# Reshaping a minibinder against Coactosin-like protein

A leucine near the start of a helix in Coactosin-like protein, an actin-binding protein, offered a large nonpolar side chain for a partner to pack against. With a neighboring proline, alanine and valine, it formed the patch on which an 82-residue minibinder was modelled.

Target sequence: MAKVEKESISEAYNEVRDDSSQTSWAILKYEGTSIVLESTGSDYQQFKESFNDEDRKYGFVRMVTGDELSKRAKFVFITWCGKDVSPLKKARMSVDKSAVKDVINSFAVELLASEPEDIDEDNIRTLVKKAGGANYGTGN

Starting binder sequence: NINKYEKFMSILNFLREIAKEVGVDDDEPLEKFFRELFIAQLKEQGFSEKEIKELEKYFPKFMKILKEENKKLKKLKKLKKQ

Folding the sequences together gives this model.
Amino acid sequence: MAKVEKESISEAYNEVRDDSSQTSWAILKYEGTSIVLESTGSDYQQFKESFNDEDRKYGFVRMVTGDELSKRAKFVFITWCGKDVSPLKKARMSVDKSAVKDVINSFAVELLASEPEDIDEDNIRTLVKKAGGANYGTGN
Amino acid sequence: NINKYEKFMSILNFLREIAKEVGVDDDEPLEKFFRELFIAQLKEQGFSEKEIKELEKYFPKFMKILKEENKKLKKLKKLKKQ
Repeated sequence: MAKVEKESISEAYNEVRDDSSQTSWAILKYEGTSIVLESTGSDYQQFKESFNDEDRKYGFVRMVTGDELSKRAKFVFITWCGKDVSPLKKARMSVDKSAVKDVINSFAVELLASEPEDIDEDNIRTLVKKAGGANYGTGN
Repeated sequence: NINKYEKFMSILNFLREIAKEVGVDDDEPLEKFFRELFIAQLKEQGFSEKEIKELEKYFPKFMKILKEENKKLKKLKKLKKQ
């Protein structure tokens, strides 16, 4: 069972959620049997370039959606399992995901990704819009 | 329904593939891993907590089948090497 390095990951998670922070994403990676913080940043192109075919990684991303009068931050949890990852490593990641979600515990969308197109910024924005439109709250 | 039946069968086939790759014996940590994988895969395919609880009742029987298949495969490979 993977050990999640909770302190550093929780700090990054809270930083991404903080409206006053410029940090808009965090990336987690496997280090042996542990899951650790790899990096944080604000440039989406840098985020996207961090995911390769042999990688197993988790992403947490802030997306601002809406028009000029009603902009809202929405958060996306990304499970990246590259297409060259073995079935056993894919299965291990599927099991480990719940422990990561205990720390990254609030988001509008979860995305399972394996190809660069899956994490194109426009694609994620579309998914967030659909989730927001389908996810209207009752009574305010 | 038929769509969920197909999803369930796909999950079982995926576990079968993993069992062939790693080998399955009476090792309790390995059994725990397969149980956790079973539950995780059901969640990913959209099964509810209630449905998962019901389907989990079948896991011991499925695990037993995986172990028997692995024993037969190992025995067959051993005979071919002689």

That leucine was the target's L88, and its companions were P87, A91 and V95. The binder covered the patch with F14, I18 and V22 from helix 1 and F33, E36 and L37 from helix 2. Farther along helix 2, Q41 and E44 hydrogen-bonded to the target's S94, and E44 formed a salt bridge with its K97.

Each round made one or more replacements in the reference, meaning the best binder so far, and compared the result with it. All structures and outcomes described here were computed predictions about the interface, not measurements.

## Round 1: F33I

Replacing F33 in helix 2 with isoleucine made predicted binding much weaker. The phenylalanine had lain across the target's L88, A91, R92 and V95, whereas the variant could not be placed reliably on the target. Isoleucine is also hydrophobic, but it is shorter and branches close to the backbone, so it probably could not cover the surface spanned by the flat ring.

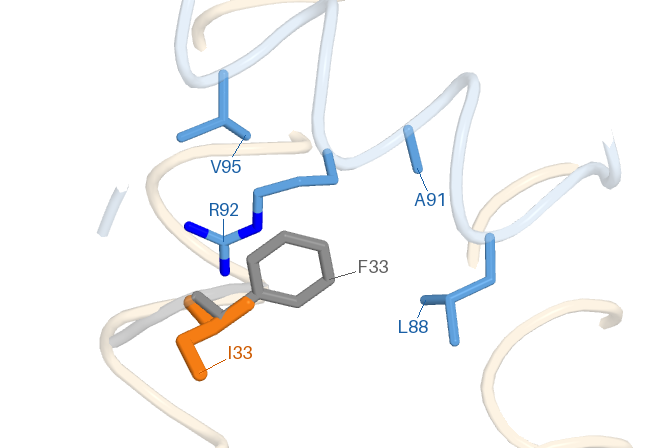
F33I is overlaid on the earlier pose, with the old side chain in gray, the new one in orange and target residues L88, A91, R92 and V95 in blue. Only one of the repeated predictions is pictured each time, with dashes for its possible hydrogen bonds; some don't hold up in repeat predictions, and the text doesn't count them.

## Round 2: E36K

The charge reversal E36K in helix 2 improved the modelled interface and became the reference. Lysine rested against the target's V95, as glutamate had. The gains appeared elsewhere: the binder's F14 now reached the target's P87, and the binder's E44 reached the target's L112. Lysine's longer hydrocarbon stem may have suited the valine and let the binder settle a little differently, although charge could also have contributed.

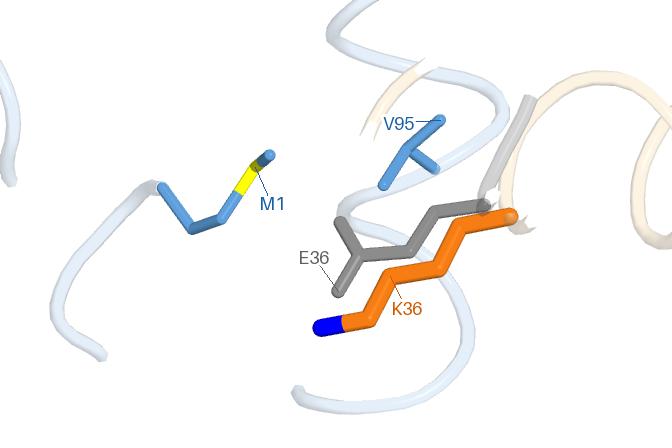
E36K is shown with target residues M1 and V95.

## Round 3: V22W and F33Y

Together, V22W and F33Y were strongly disfavored by the calculation. The binder's V22 had touched the target's L88, while F33 lay against the target's A91, R92 and V95. No dependable binding arrangement emerged for the variant. Tryptophan adds considerable bulk, and tyrosine adds a hydroxyl that is costly to bury without a partner, so either could have spoiled the fit.

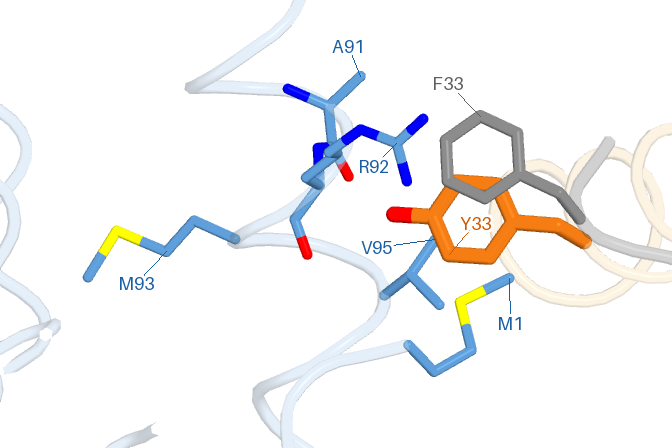
F33Y is superimposed on the earlier pose beside target residues M1, A91, R92, M93 and V95.

## Round 4: I18F

With I18F in helix 1, predicted binding was sharply reduced. Isoleucine had nestled against the target's P87, L88 and A91, but with phenylalanine the binder's position became uncertain. Since both side chains are nonpolar, size and shape were the likely problem: the rigid ring probably needed more room than this spot offered.

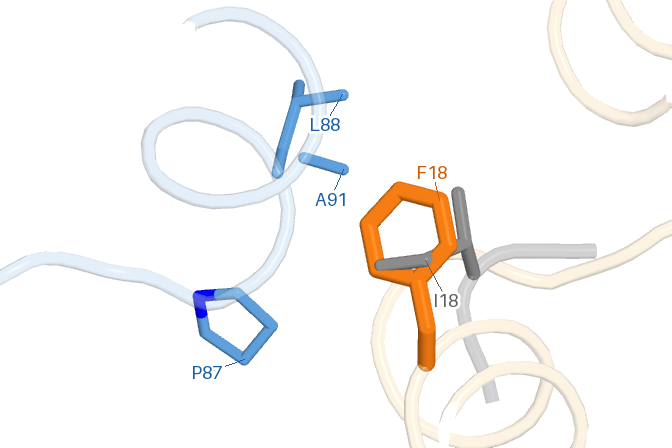
I18F appears with target residues P87, L88 and A91.

## Round 5: E17A and K36M

The pair E17A and K36M weakened predicted binding. In helix 1, alanine gave up the contact that E17 had made with the target's P87. In helix 2, methionine kept lysine's contact with the target's V95 and also touched its M1. The lost packing may have outweighed the new contact, but both replacements also removed a charge, and their effects could not be separated.

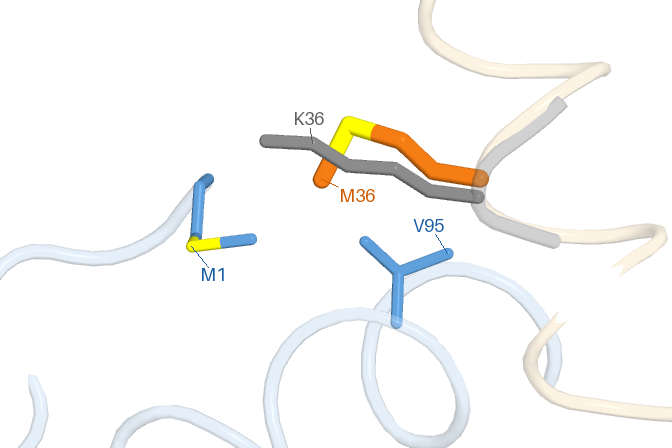
K36M is shown beside target residues M1 and V95.

## Round 6: E17V and A40Y

When E17V was combined with A40Y, the modelled interface deteriorated severely. The binder's E17 had met the target's P87, and A40 in helix 2 had sat against the target's S94. The variant had no trustworthy placement. A tyrosine may have been too large where a methyl group had fitted, and valine is less comfortable in a helix than glutamate, so both were plausible causes.

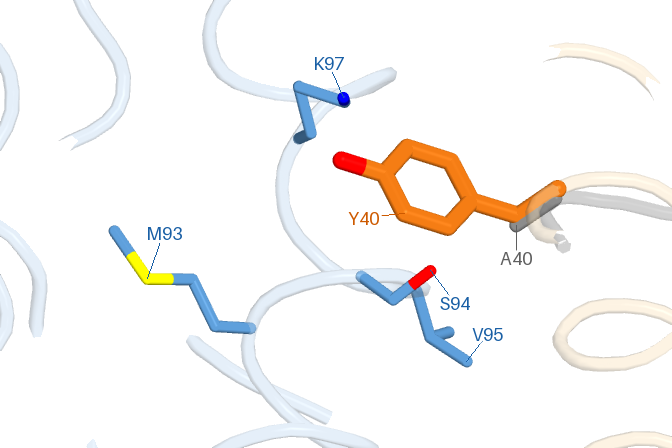
A40Y is overlaid on the earlier pose with target residues M93, S94, V95 and K97.

## Round 7: L42G

The replacement L42G in helix 2 reduced predicted binding. Neither residue made a lasting contact with the target, so contacts did not explain the result. Glycine makes a backbone more flexible, and it may have loosened the stretch of helix that presented the binder's Q41 and E44.

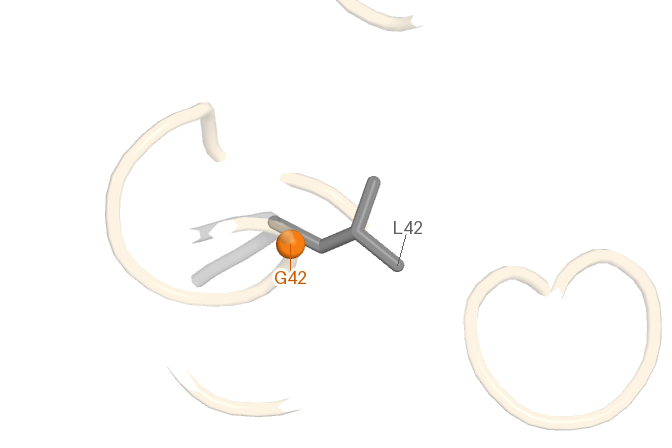
L42G is shown with no target residue near enough to draw.

## Round 8: I18Q and K36E

Combining I18Q with K36E left predicted binding far weaker. The binder's I18 had packed against the target's P87, L88 and A91, and its K36 against V95, but the new complex could not be modelled with confidence. Glutamine put a polar amide at a nonpolar spot, probably an unfavorable exchange. K36E also undid the gain from round 2, so the loss could not be assigned to I18Q alone.

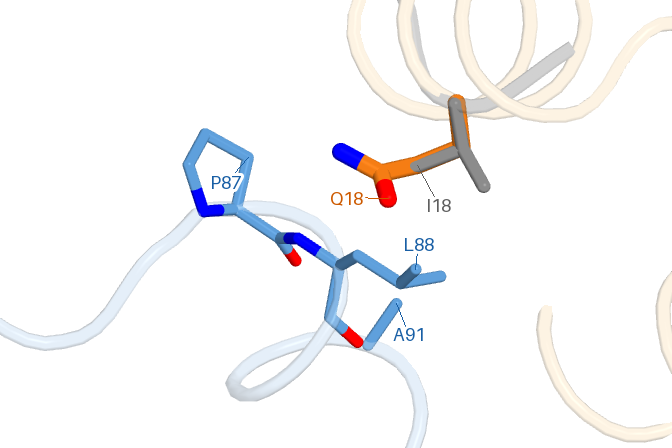
I18Q is superimposed on the earlier pose near target residues P87, L88 and A91.

## Round 9: E17A and V22A

Trimming helix 1 with E17A and V22A greatly reduced predicted binding. Position 17 lost its contact with the target's P87, and position 22, which had rested on the target's L88, now only grazed it. The short alanines apparently left this end of the patch poorly covered. E17A had also been part of the smaller loss in round 5, but its different partner there prevented a clean comparison.

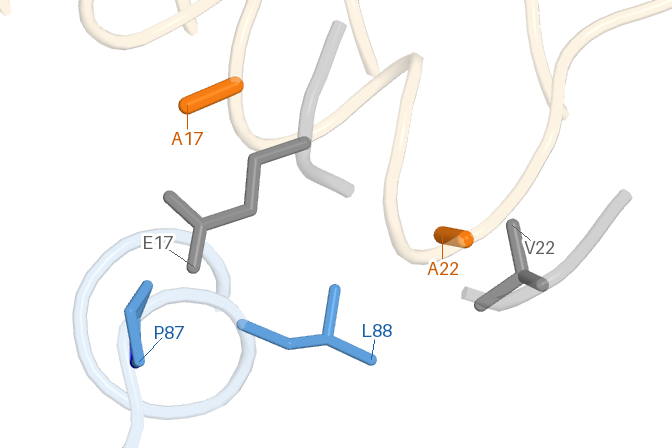
V22A and E17A appear with target residues P87 and L88.

## Round 10: F14D

F14D, in helix 1, was heavily disfavored by the calculation. The ring had covered the target's P87, K90 and A91, and without it no convincing complex was predicted. Aspartate might seem a natural partner for K90, but much of a lysine is hydrocarbon. A short, charged side chain probably could not substitute for broad nonpolar packing.

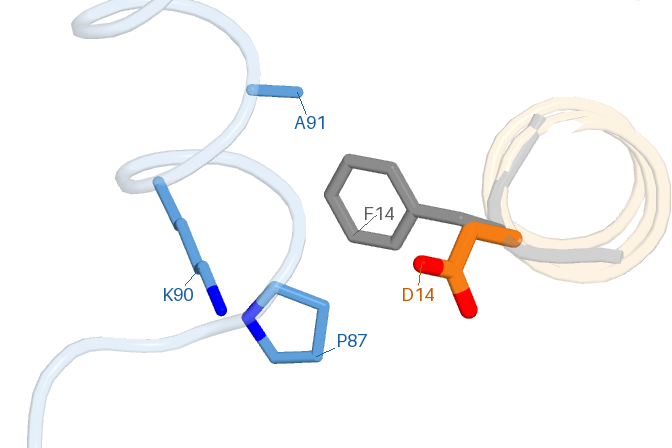
F14D is overlaid on the earlier pose beside target residues P87, K90 and A91.

## Round 11: I18V

With I18V, predicted binding was stronger, and this replacement joined E36K in the reference. Valine, one carbon smaller, kept isoleucine's contacts with the target's P87, L88 and A91. The binder's E21 also gained hydrogen bonds to the target's S86 and the backbone of L88, while the binder's F33 regained its contact with L88.

The smaller side chain may have let helix 1 sit closer to the target. That reading also fitted the results with bulky phenylalanine and, less directly, polar glutamine.

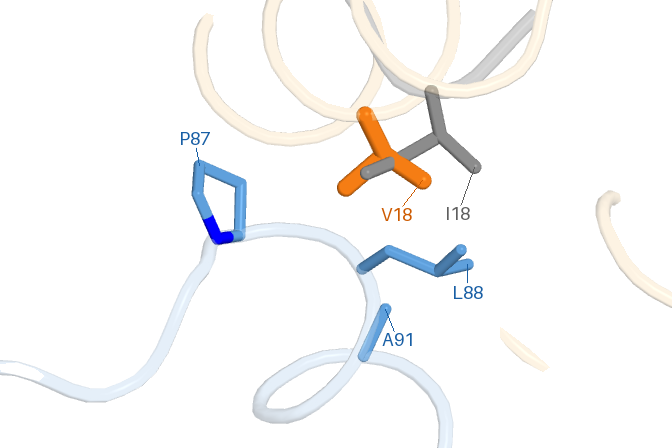
I18V is shown with target residues P87, L88 and A91.

## Round 12: N1S

N1S left predicted binding essentially unchanged, and the reference was kept. The position lay in a loop at the very start of the binder, where neither asparagine nor serine engaged the target consistently. Exchanging small polar residues there probably altered little that the target could sense.

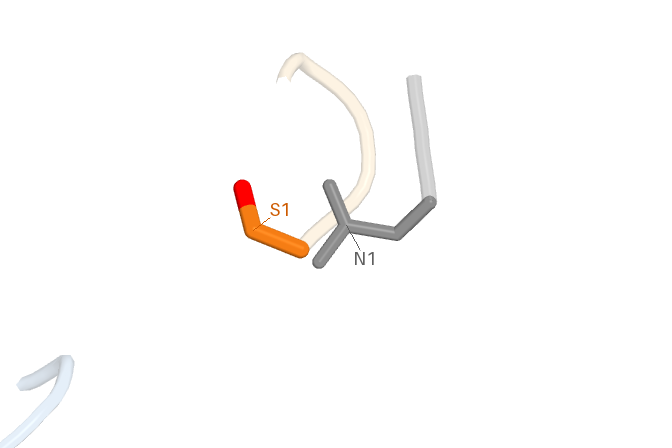
N1S is shown with no target residue within drawing distance.

## Round 13: F14Q and E21K

After the replacements F14Q and E21K, the modelled interface deteriorated markedly. The binder's F14 had covered the target's P87, K90 and A91, and its E21 had hydrogen-bonded to S86 and the L88 backbone. The variant found no well-defined position.

Backbone NH groups at the start of a helix often welcome an acceptor such as glutamate, a role that lysine's side chain cannot fill. Losing the ring at position 14 could have mattered as much, given round 10.

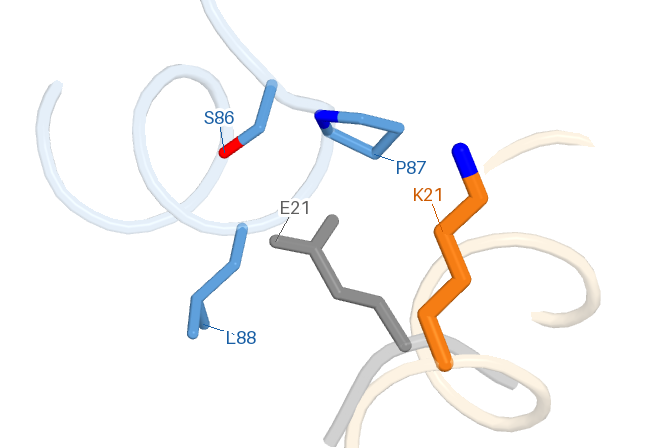
E21K is superimposed on the earlier pose with target residues S86, P87 and L88.

## Round 14: Q45N

The calculation was about neutral toward Q45N in helix 2, so the reference stayed as it was. Although it adjoined the binder's E44, position 45 held no persistent contact with the target before or after. Shortening the side chain while keeping its amide apparently cost little.

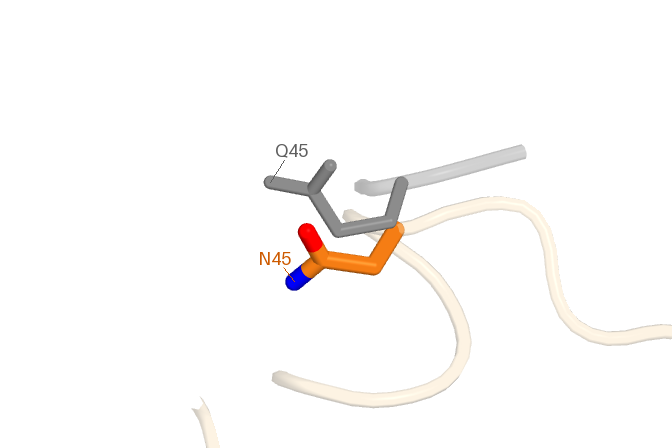
Q45N appears with no target residue close enough to include.

## Round 15: K36E and E44K

Swapping charges along helix 2 with K36E and E44K made predicted binding weaker. Position 36 lost its contacts with the target's M1 and V95. Position 44 lost its hydrogen bond to the target's S94, its salt bridge with K97 and its packing against K97 and L112, and the binder adopted a different pose. The new lysine may have been repelled by K97, although the reversal at position 36 probably contributed too. The net charge stayed the same, which suggested that where the charges sat mattered.

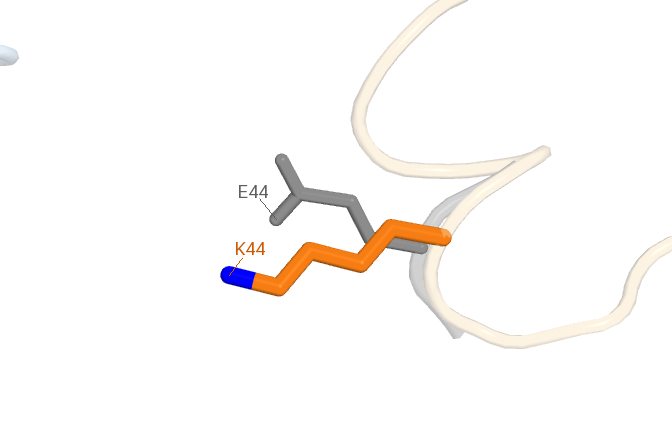
E44K is shown with the old binder overlaid on the new pose and no target residue near enough to draw.

## Round 16: E21A and A40V

For E21A with A40V, predicted binding was greatly reduced. Alanine gave up the hydrogen bonds to the target's S86 and L88 backbone, and both position 21 and the binder's F33 lost their packing against L88. Valine at position 40 did rest against the target's S94, where alanine had only brushed S94 and V95. The losses around L88 seemed the likelier cause, though neither replacement was tested alone.

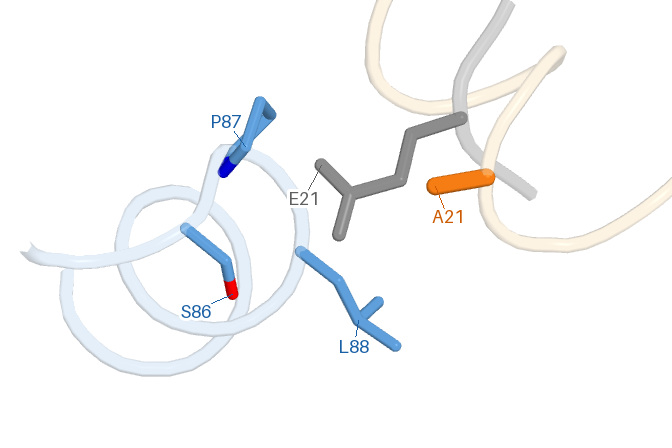
E21A is shown beside target residues S86, P87 and L88.

## Round 17: V18D and E21P

The helix 1 replacements V18D and E21P were strongly disfavored by the calculation. Valine had fitted against the target's P87, L88 and A91, and glutamate had bonded to S86 and the L88 backbone, but the variant's placement was unreliable. Aspartate brought a charge to a nonpolar spot, while proline removed the hydrogen-bonding side chain and may have distorted the helix. Either could have been enough.

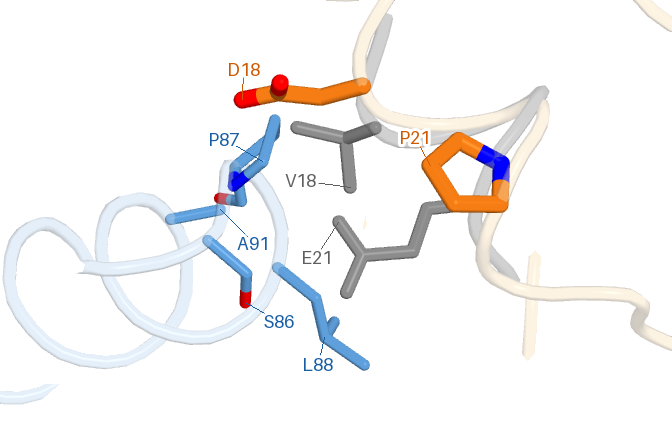
V18D and E21P are overlaid on the earlier pose with target residues S86, P87, L88 and A91.

## Round 18: F14E and E44R

With F14E and E44R, predicted binding was far weaker. The binder shifted to another pose, in which glutamate kept none of the ring's contacts with the target's P87, K90 and A91. Arginine merely grazed the target's M1, in place of E44's interactions with S94, K97 and L112. The pair probably undermined both ends of the interface, removing nonpolar cover at one and a complementary charge at the other.

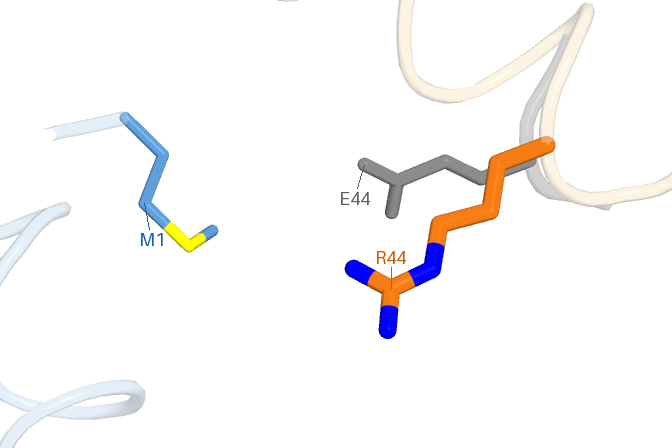
E44R is shown near target residue M1, with the old binder superimposed on the new pose.

## Round 19: Y5K and P29E

Y5K in helix 1 and P29E in helix 2 improved predicted binding, and both entered the reference. Neither position touched the target consistently before or after, so contacts offered no explanation. Removing a proline may have steadied helix 2, and lysine may have suited helix 1 better than tyrosine, but neither could be credited individually.

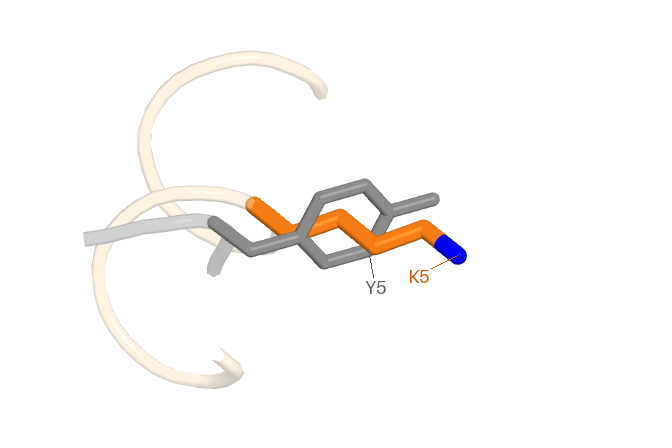
Y5K is shown with no target residue close enough to draw.

## The resulting design

The best design carried Y5K, I18V, P29E and E36K. Its predicted binding was much stronger than that of the starting binder, and its interface was modelled with confidence.

Final binder sequence: NINKKEKFMSILNFLREVAKEVGVDDDEELEKFFRKLFIAQLKEQGFSEKEIKELEKYFPKFMKILKEENKKLKKLKKLKKQ

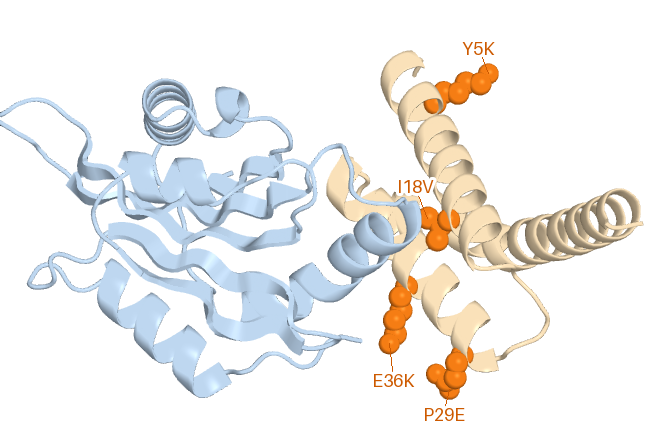
The whole final complex is shown with the target in pale blue, the binder in pale orange and the side chains that differ from the start as orange spheres.

## What this target wanted from a binder

The predictions favored a closely fitted nonpolar surface over the target's P87, L88, A91 and V95. On the binder, that meant phenylalanines at positions 14 and 33 and a compact valine at 18, alongside L37, which was never varied. Shape counted as well as hydrophobicity: valine was preferred to larger residues at 18, whereas the ring was preferred to isoleucine at 33.

Around this core, the favored design used E21 to hydrogen-bond with the target's S86 and L88 backbone, Q41 and E44 to bond with its S94, and E44 to pair with its K97. Lysine was preferred to glutamate at binder position 36, beside the target's V95, and the binder's E17 added cover over P87. The support for E17, E21 and E44 came from paired replacements, and Q41 went untested. Away from the interface, the results were consistent with a preference for helix-friendly residues.

The calculations disfavored variants with polar or charged residues at binder positions 14 or 18, a bulky ring at 18, or glycine at 42. With less certainty about the individual causes, they also argued against losing the glutamate at 21, placing a positive charge at 44, enlarging position 40, or making position 22 much larger or smaller.